# Designing an antibody Fv against Mobile element protein

The target is Mobile element protein: MNKTWEKVFEYASSPLEGTMSRKLREGVSIQINEGKIYKKAVLFLGEEFVRITEEEEGQKINTYYDWTSIGSIRTYSKTK

The starting Fv, numbered sequentially along each chain: VH: EVQLVQSGAEVKKPGASVKVSCKASGYTSDDDYVYWVRQAPGQGLEWIGEIELESGLKNFNEKFKSRATLTVDTSTSTAYLELSSLRSEDTAVYYCARGDGYAYWGQGTLVTVSS VL: DIQMTQSPSSLSASVGDRVTITCKASQNIDNYLAWFQQKPGKAPKGLIRSASTLMSGVPSRFSGSGSGTDFTLTISSLQPEDFATYYCQQLYFAPSTFGQGTKVEIK

This is the structural model for those sequences.
Amino acid sequence: MNKTWEKVFEYASSPLEGTMSRKLREGVSIQINEGKIYKKAVLFLGEEFVRITEEEEGQKINTYYDWTSIGSIRTYSKTK
Amino acid sequence: EVQLVQSGAEVKKPGASVKVSCKASGYTSDDDYVYWVRQAPGQGLEWIGEIELESGLKNFNEKFKSRATLTVDTSTSTAYLELSSLRSEDTAVYYCARGDGYAYWGQGTLVTVSS
Amino acid sequence: DIQMTQSPSSLSASVGDRVTITCKASQNIDNYLAWFQQKPGKAPKGLIRSASTLMSGVPSRFSGSGSGTDFTLTISSLQPEDFATYYCQQLYFAPSTFGQGTKVEIK
Repeated sequence: MNKTWEKVFEYASSPLEGTMSRKLREGVSIQINEGKIYKKAVLFLGEEFVRITEEEEGQKINTYYDWTSIGSIRTYSKTK
Repeated sequence: EVQLVQSGAEVKKPGASVKVSCKASGYTSDDDYVYWVRQAPGQGLEWIGEIELESGLKNFNEKFKSRATLTVDTSTSTAYLELSSLRSEDTAVYYCARGDGYAYWGQGTLVTVSS
Repeated sequence: DIQMTQSPSSLSASVGDRVTITCKASQNIDNYLAWFQQKPGKAPKGLIRSASTLMSGVPSRFSGSGSGTDFTLTISSLQPEDFATYYCQQLYFAPSTFGQGTKVEIK
């Protein structure tokens, strides 16, 4: 697991279950590698990758990012 | 109610491996975790790692990462901890736990490592 | 790693006493803190999760409080079955870590 990205996820999320499952904090969104903006998601922080789980129209959608393939993470936070 | 039953006590020599099983009953969710904790004689509790049952994905205390293996067999509701290259300081009771806030614990498995 | 420091390491008390055990985290863990009771030769038993939520089947004389870095377990009126060792655990970051334990002994 990448220590830099670990700190970003600590900022953007809170624990959900165990040490690997987290949920995005209220009002926070993330964008990985200039891709999709995730607004409501469960994050799974694995040793070799992060999995982002979304629910959309009764379907779970899992997107996997190898830690080494992440070049940037942008966070969006509501300021009030 | 969830019950966790672990395999029996083991005596091992330094350099060997041990595999501890943890069988659950009364709980079958794929989205749950199994946690592993050990306790050396007269000492406190030490977190070894965890495994997510649905995916088999794992996280370890760095101290154990090179020597520990966590697996699950969902058909039998059994989780396994394997610890290799055993040393005398690995002598401990090994516990599995499950549930929010580690609500359910197995009875413990004593592993003794002696020459 | 997040260090968890319990105080005191041991205490002696009588049945009926109010007992307070503290747990300090080396960094903020919000409310991701659990308390456990362990008797000799037995597995730990969960008491409190999320700093203050009583686990199922745990007597109401047990309570937890605190957030951030300072946490307290309180036993309002100590009973004979409460003589045990108590541990706190942070569930905020890997590796999950435990306090060193507090042994509660009969006076």

All structures and binding changes described here come from computational prediction, not from laboratory measurement.

## 1. What does heavy Y33W + heavy E52W + light S96A do?

It is expected to reduce affinity sharply. In the baseline, heavy Y33 hydrogen-bonds to target S21 and heavy E52 forms a salt bridge with target R51, while light S96 has no stable contact. Bulky tryptophans may disrupt these polar pairings, but the candidate cannot be placed reliably.

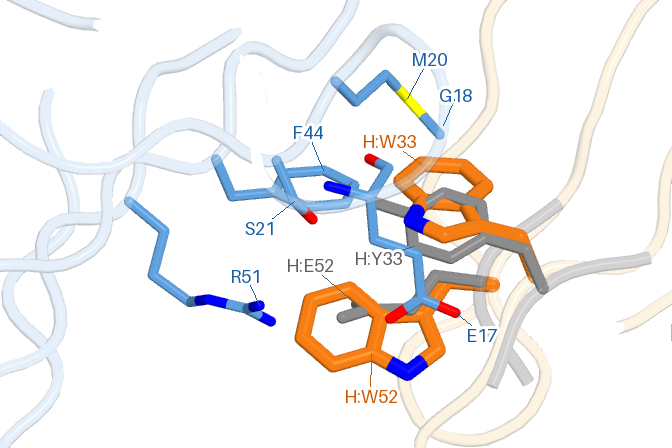
Heavy Y33W + heavy E52W overlaid on the baseline pose, with old side chains gray, new ones orange, and target E17, G18, M20, S21, F44 and R51 blue. Here and below, any dashes link polar atoms that lie close in one sampled model; the text goes by what most predictions agree on, which may be fewer bonds.

## 2. How does light L91Q fare?

Predicted affinity is essentially unchanged. Leucine and glutamine both only graze target P15 and G18, so the baseline stays.

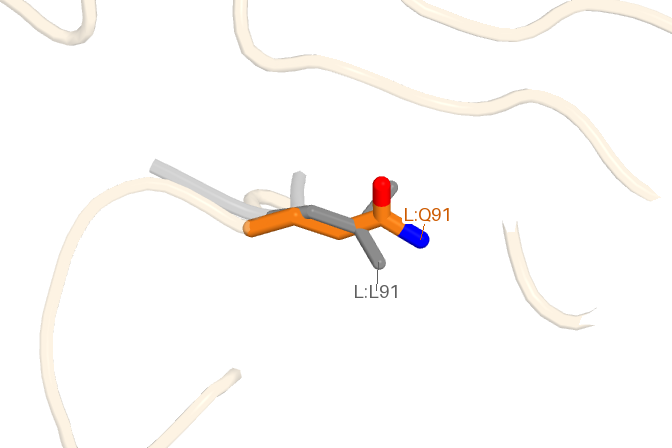
Light L91Q, with no target residue near enough to draw.

## 3. What follows from heavy S55F?

No appreciable change is predicted. Serine brushes target F44 and phenylalanine brushes target R51. The ring finds no substantial contact and is not kept.

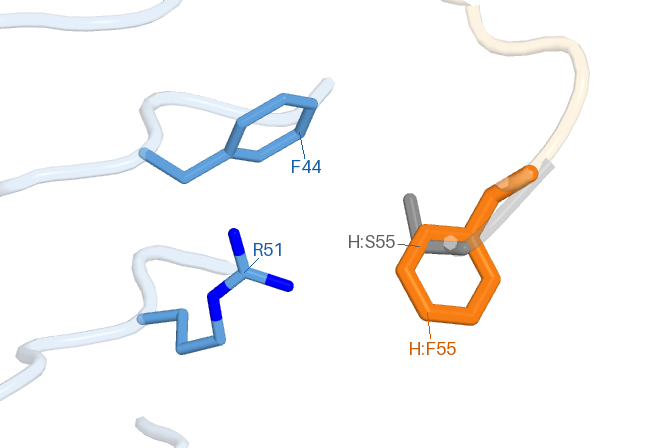
Heavy S55F beside target F44 and R51.

## 4. What about heavy Y33H + light F93N?

The result is a predicted loss. Heavy Y33 lies against target E17, M20 and S21, and light F93 against target E10. The smaller, polar replacements may cover these surfaces less well, though their placement is uncertain and neither is tested alone.

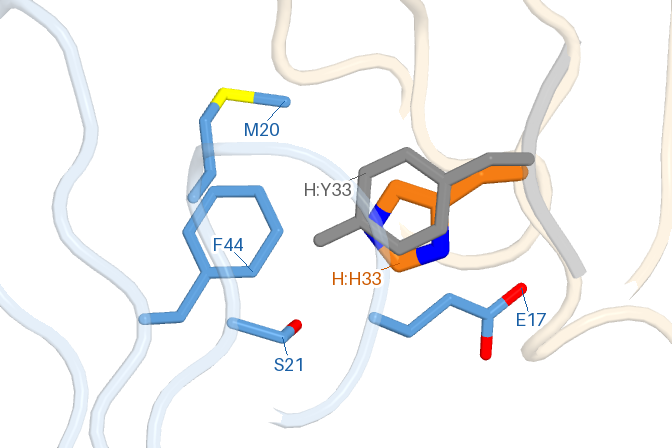
Heavy Y33H near target E17, M20, S21 and F44.

## 5. How does heavy Y35F compare?

Expected affinity holds level. Removing the hydroxyl costs a hydrogen bond to the target G18 backbone, but the pose shifts and the ring meets target T19, perhaps compensating. The baseline keeps tyrosine.

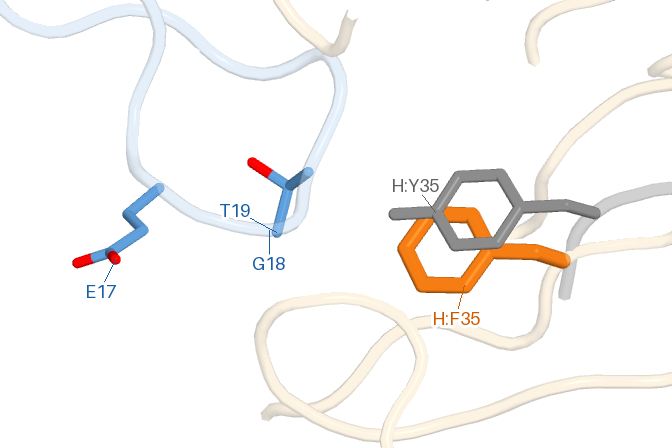
Heavy Y35F with target E17, G18 and T19.

## 6. What happens with heavy L57K + heavy K58L?

A large loss is predicted. Heavy L57 rests against target F44 and F49, whereas heavy K58 only skims target M20. Putting a charge on that aromatic patch is a plausible cause, but there is no dependable pose to confirm it.

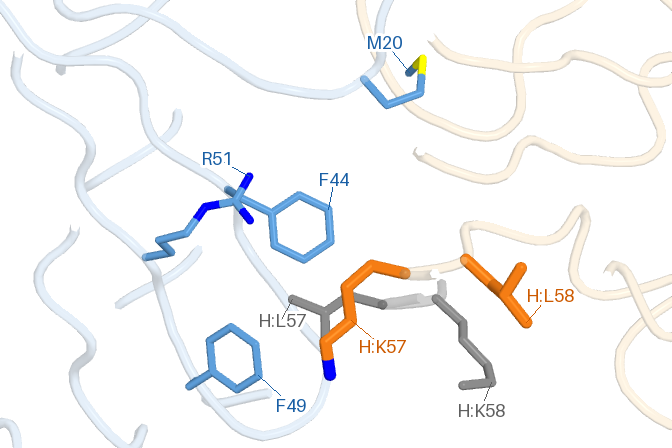
Heavy L57K + heavy K58L near target M20, F44, F49 and R51.

## 7. What does heavy Y33L + heavy Y35F do?

This candidate is expected to reduce affinity greatly, and its pose is unresolved. It removes the hydroxyls from tyrosines that hydrogen-bond to target S21 and G18. Heavy Y35F alone is tolerated, which points to heavy Y33L or the combination.

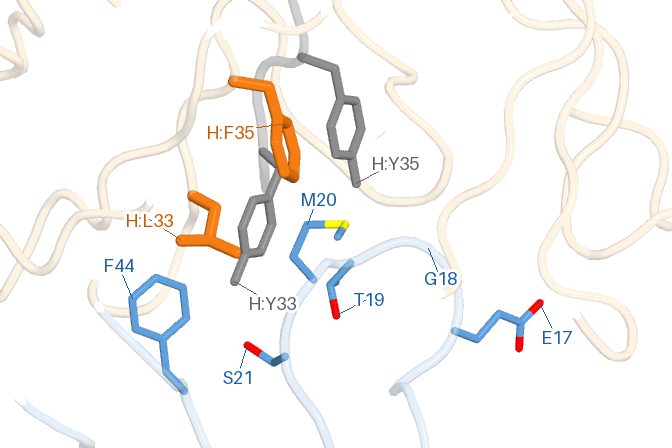
Heavy Y33L + heavy Y35F beside target E17 through S21 and F44.

## 8. How does heavy D31Y fare?

Predicted affinity stays about the same. Aspartate grazes target E17, while tyrosine reaches target V42. Elsewhere, heavy Y35 gains a hydrogen bond to target E17 and light Y32 loses its bond to target P15. The trade seems even, and the baseline stands.

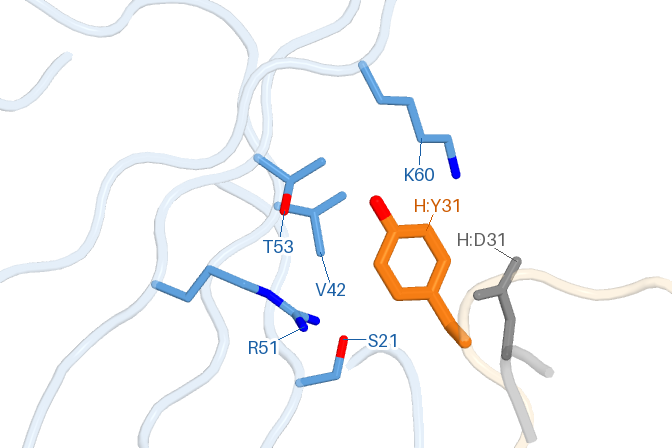
Heavy D31Y with target S21, V42, R51, T53 and K60.

## 9. What follows from light F93W?

It is expected to enhance affinity and becomes the baseline. Phenylalanine contacts target E10, and tryptophan extends that reach to target M1, E6 and R22. Its broader ring probably suits the aliphatic stretches of these long side chains. Light Q27 also gains a hydrogen bond to target E10.

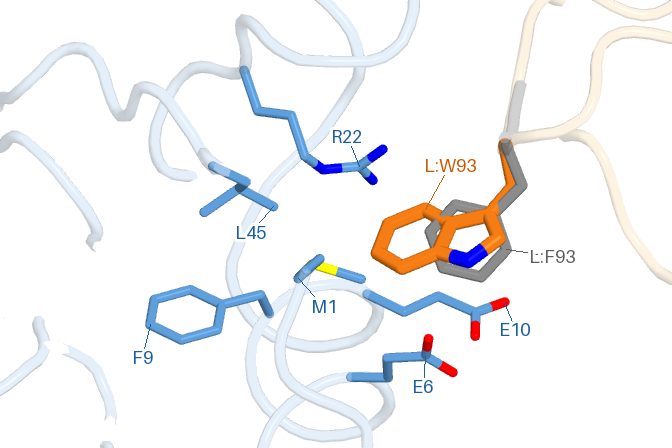
Light F93W among target M1, E6, F9, E10, R22 and L45.

## 10. What about heavy Y35V?

The prediction is neutral. Valine gives up tyrosine's contact and hydrogen bond with target G18. New interactions, including a salt bridge from heavy E54 to target K60, may offset this. The substitution is not carried forward.

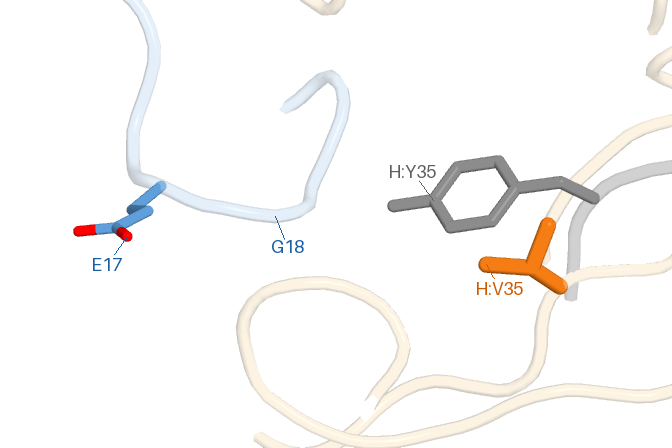
Heavy Y35V near target E17 and G18.

## 11. How does heavy K58S + light A94I compare?

It brings a predicted gain, and both substitutions join the baseline. Heavy position 58 still skims target M20, and light position 94 still meets target T19, now with a larger hydrophobic side chain. Elsewhere, heavy E54 pairs with target K60 and light W93 reaches target L45. The benefit may be indirect and cannot be assigned to either substitution.

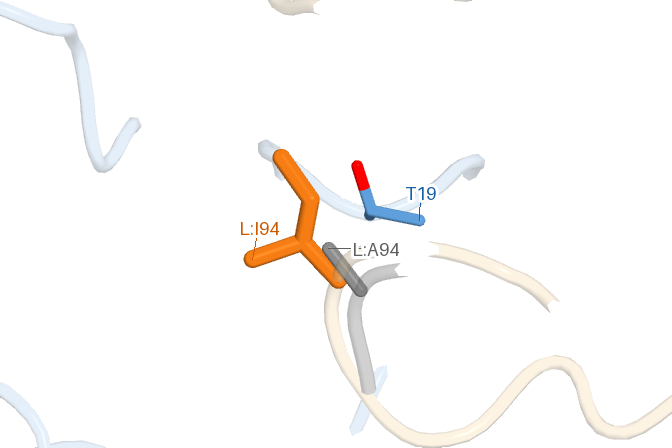
Light A94I beside target T19.

## 12. What happens with heavy Y33I + heavy E52F + light I94L?

Expected affinity falls steeply. Heavy position 33 trades target E17, M20 and S21 for T19, while light position 94 moves from target T19 to M20. Heavy F52 keeps contact with target F44 but cannot form the salt bridge to target R51, a plausible though unisolated cause.

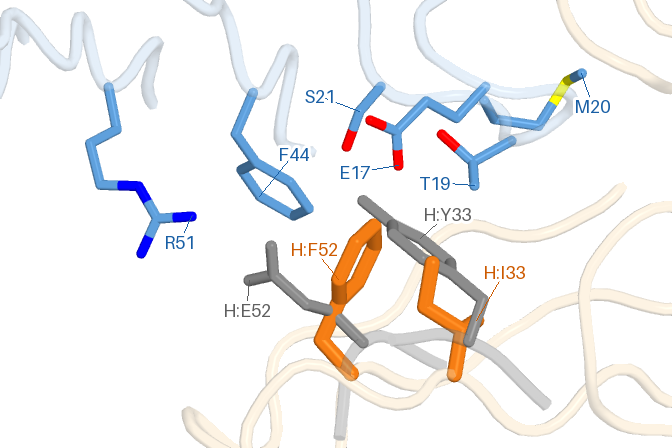
Heavy Y33I + heavy E52F with target E17, T19, M20, S21, F44 and R51.

## 13. What does heavy D31S + heavy D32Y + heavy Y33I do?

Little change is predicted, so the baseline remains. Heavy positions 31 and 32 lose touch with target E17, shedding a backbone hydrogen bond but also a likely charge repulsion. Heavy I33 contacts target T19 and M20 in place of E17, M20 and S21. Tyrosine at heavy 33 thus appears replaceable in this setting.

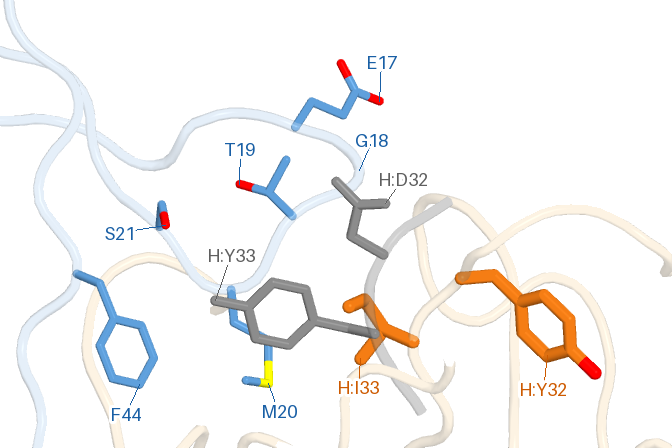
Heavy Y33I + heavy D32Y near target E17 through S21 and F44.

## 14. How does heavy V34A + heavy S58K + light W93F fare?

The predicted loss is large, and no reliable pose emerges. Light W93 spans target M1, E6, F9, E10, R22 and L45, so shrinking it probably matters. Heavy S58 only grazes target M20 and heavy V34 has no stable contact, but replacing them could alter loop shape.

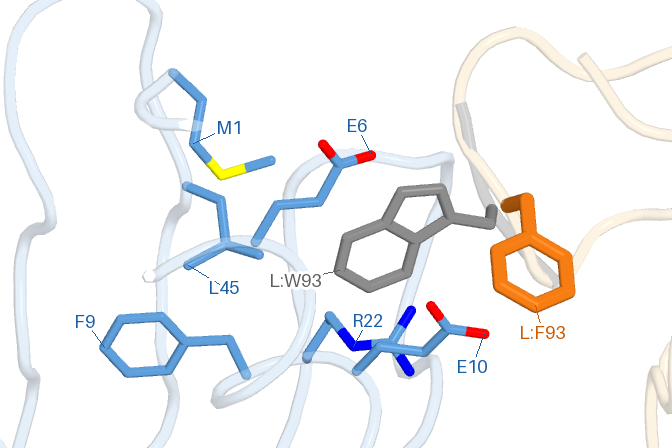
Light W93F overlaid on the baseline pose, with target M1, E6, F9, E10, R22 and L45.

## 15. What follows from light L91K + light Y92G?

The pair is expected to reduce affinity. Light Y92 lies against target E10 and P15 and hydrogen-bonds to target R22 and R25, while glycine leaves only glancing contacts. Light position 91 touches the target lightly before and after, so the missing ring is the likelier explanation.

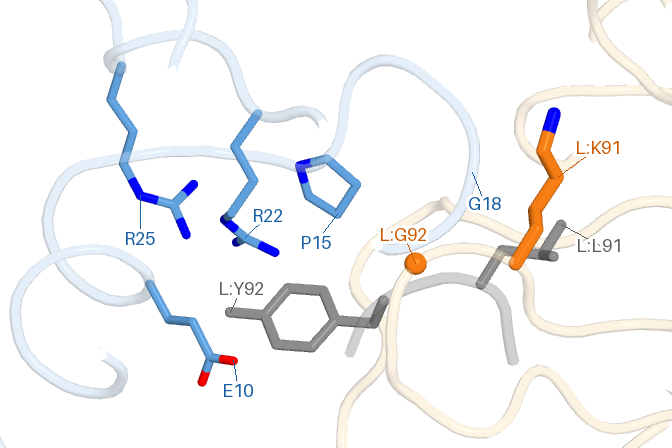
Light Y92G + light L91K beside target E10, P15, G18, R22 and R25.

## 16. What about light Y32F + light Y92R?

A loss is predicted. Light F32 retains contact with target P15 and adds S14. Light R92 hydrogen-bonds to the target S13 backbone but gives up tyrosine's packing against target E10 and P15. It also brings positive charge near target R22 and R25, which probably repel it.

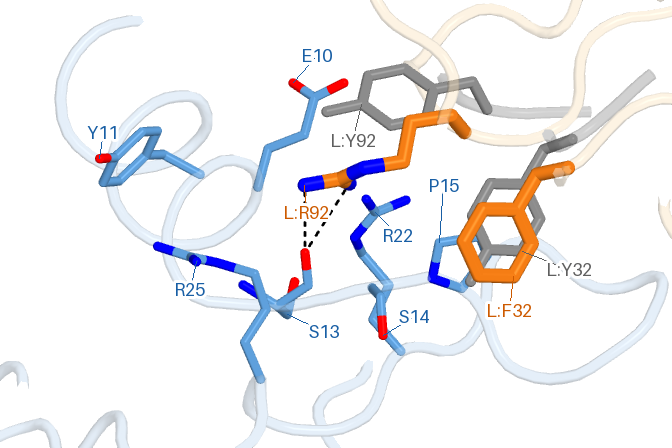
Light Y92R + light Y32F with target E10, Y11, S13, S14, P15, R22 and R25.

## 17. How does heavy S55D + light N31I + light S52T compare?

This candidate is expected to enhance affinity, and all three substitutions enter the baseline. Where serine only brushes target R51, heavy D55 forms a salt bridge. Neither light position has a stable target contact before or after, so charge pairing is the likeliest contributor, although it is not tested alone.

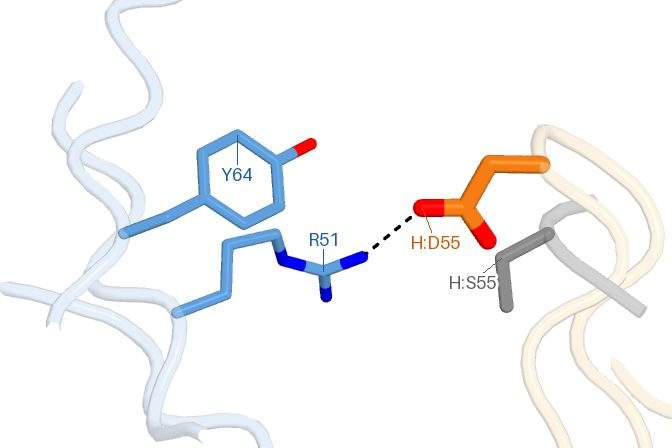
Heavy S55D near target R51 and Y64.

## 18. What happens with heavy S58L + light L91M?

Predicted affinity drops, and the baseline stays. Heavy position 58 grazes target F44 either way. Light L91 now rests against target G18 and M20, whereas methionine keeps only G18, suggesting that branched leucine fits this pose better.

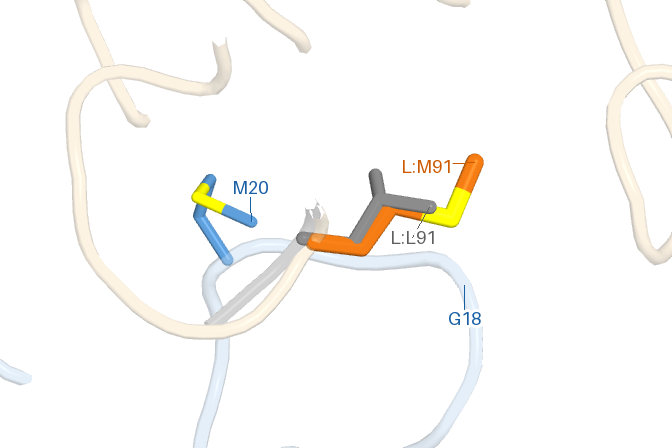
Light L91M beside target G18 and M20.

## What the predictions favor

The best design is candidate 17: VH: EVQLVQSGAEVKKPGASVKVSCKASGYTSDDDYVYWVRQAPGQGLEWIGEIELEDGLSNFNEKFKSRATLTVDTSTSTAYLELSSLRSEDTAVYYCARGDGYAYWGQGTLVTVSS VL: DIQMTQSPSSLSASVGDRVTITCKASQNIDIYLAWFQQKPGKAPKGLIRSATTLMSGVPSRFSGSGSGTDFTLTISSLQPEDFATYYCQQLYWIPSTFGQGTKVEIK

It carries heavy S55D + heavy K58S + light N31I + light S52T + light F93W + light A94I, with a large predicted gain over the start and a confidently modelled interface.

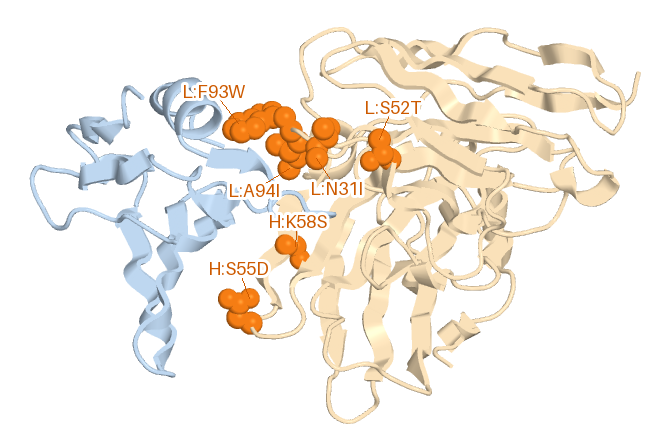
The final complex, with the target pale blue, the binder pale orange and side chains that differ from the start as orange spheres.

On the light chain, the predictions favor large aromatics: W93 against target E6, E10 and R22, and Y92 against target E10 and P15. Branched hydrophobic light L91 and I94 flank target M20.

On the heavy chain, they favor acidic E52 and D55 facing target R51, E54 facing target K60, and hydrophobic L57 on target F44 and F49. Heavy Y33, Y35 and E50 hydrogen-bond to the target loop from G18 to S21, although heavy 35 also tolerates phenylalanine or valine.

The changes to avoid are inferred from combined substitutions: positive charge at heavy 57 or light 92, aromatics at heavy 52, and smaller side chains at light 92 or 93. Replacing heavy Y33 is risky, as most candidates that do so show a predicted loss.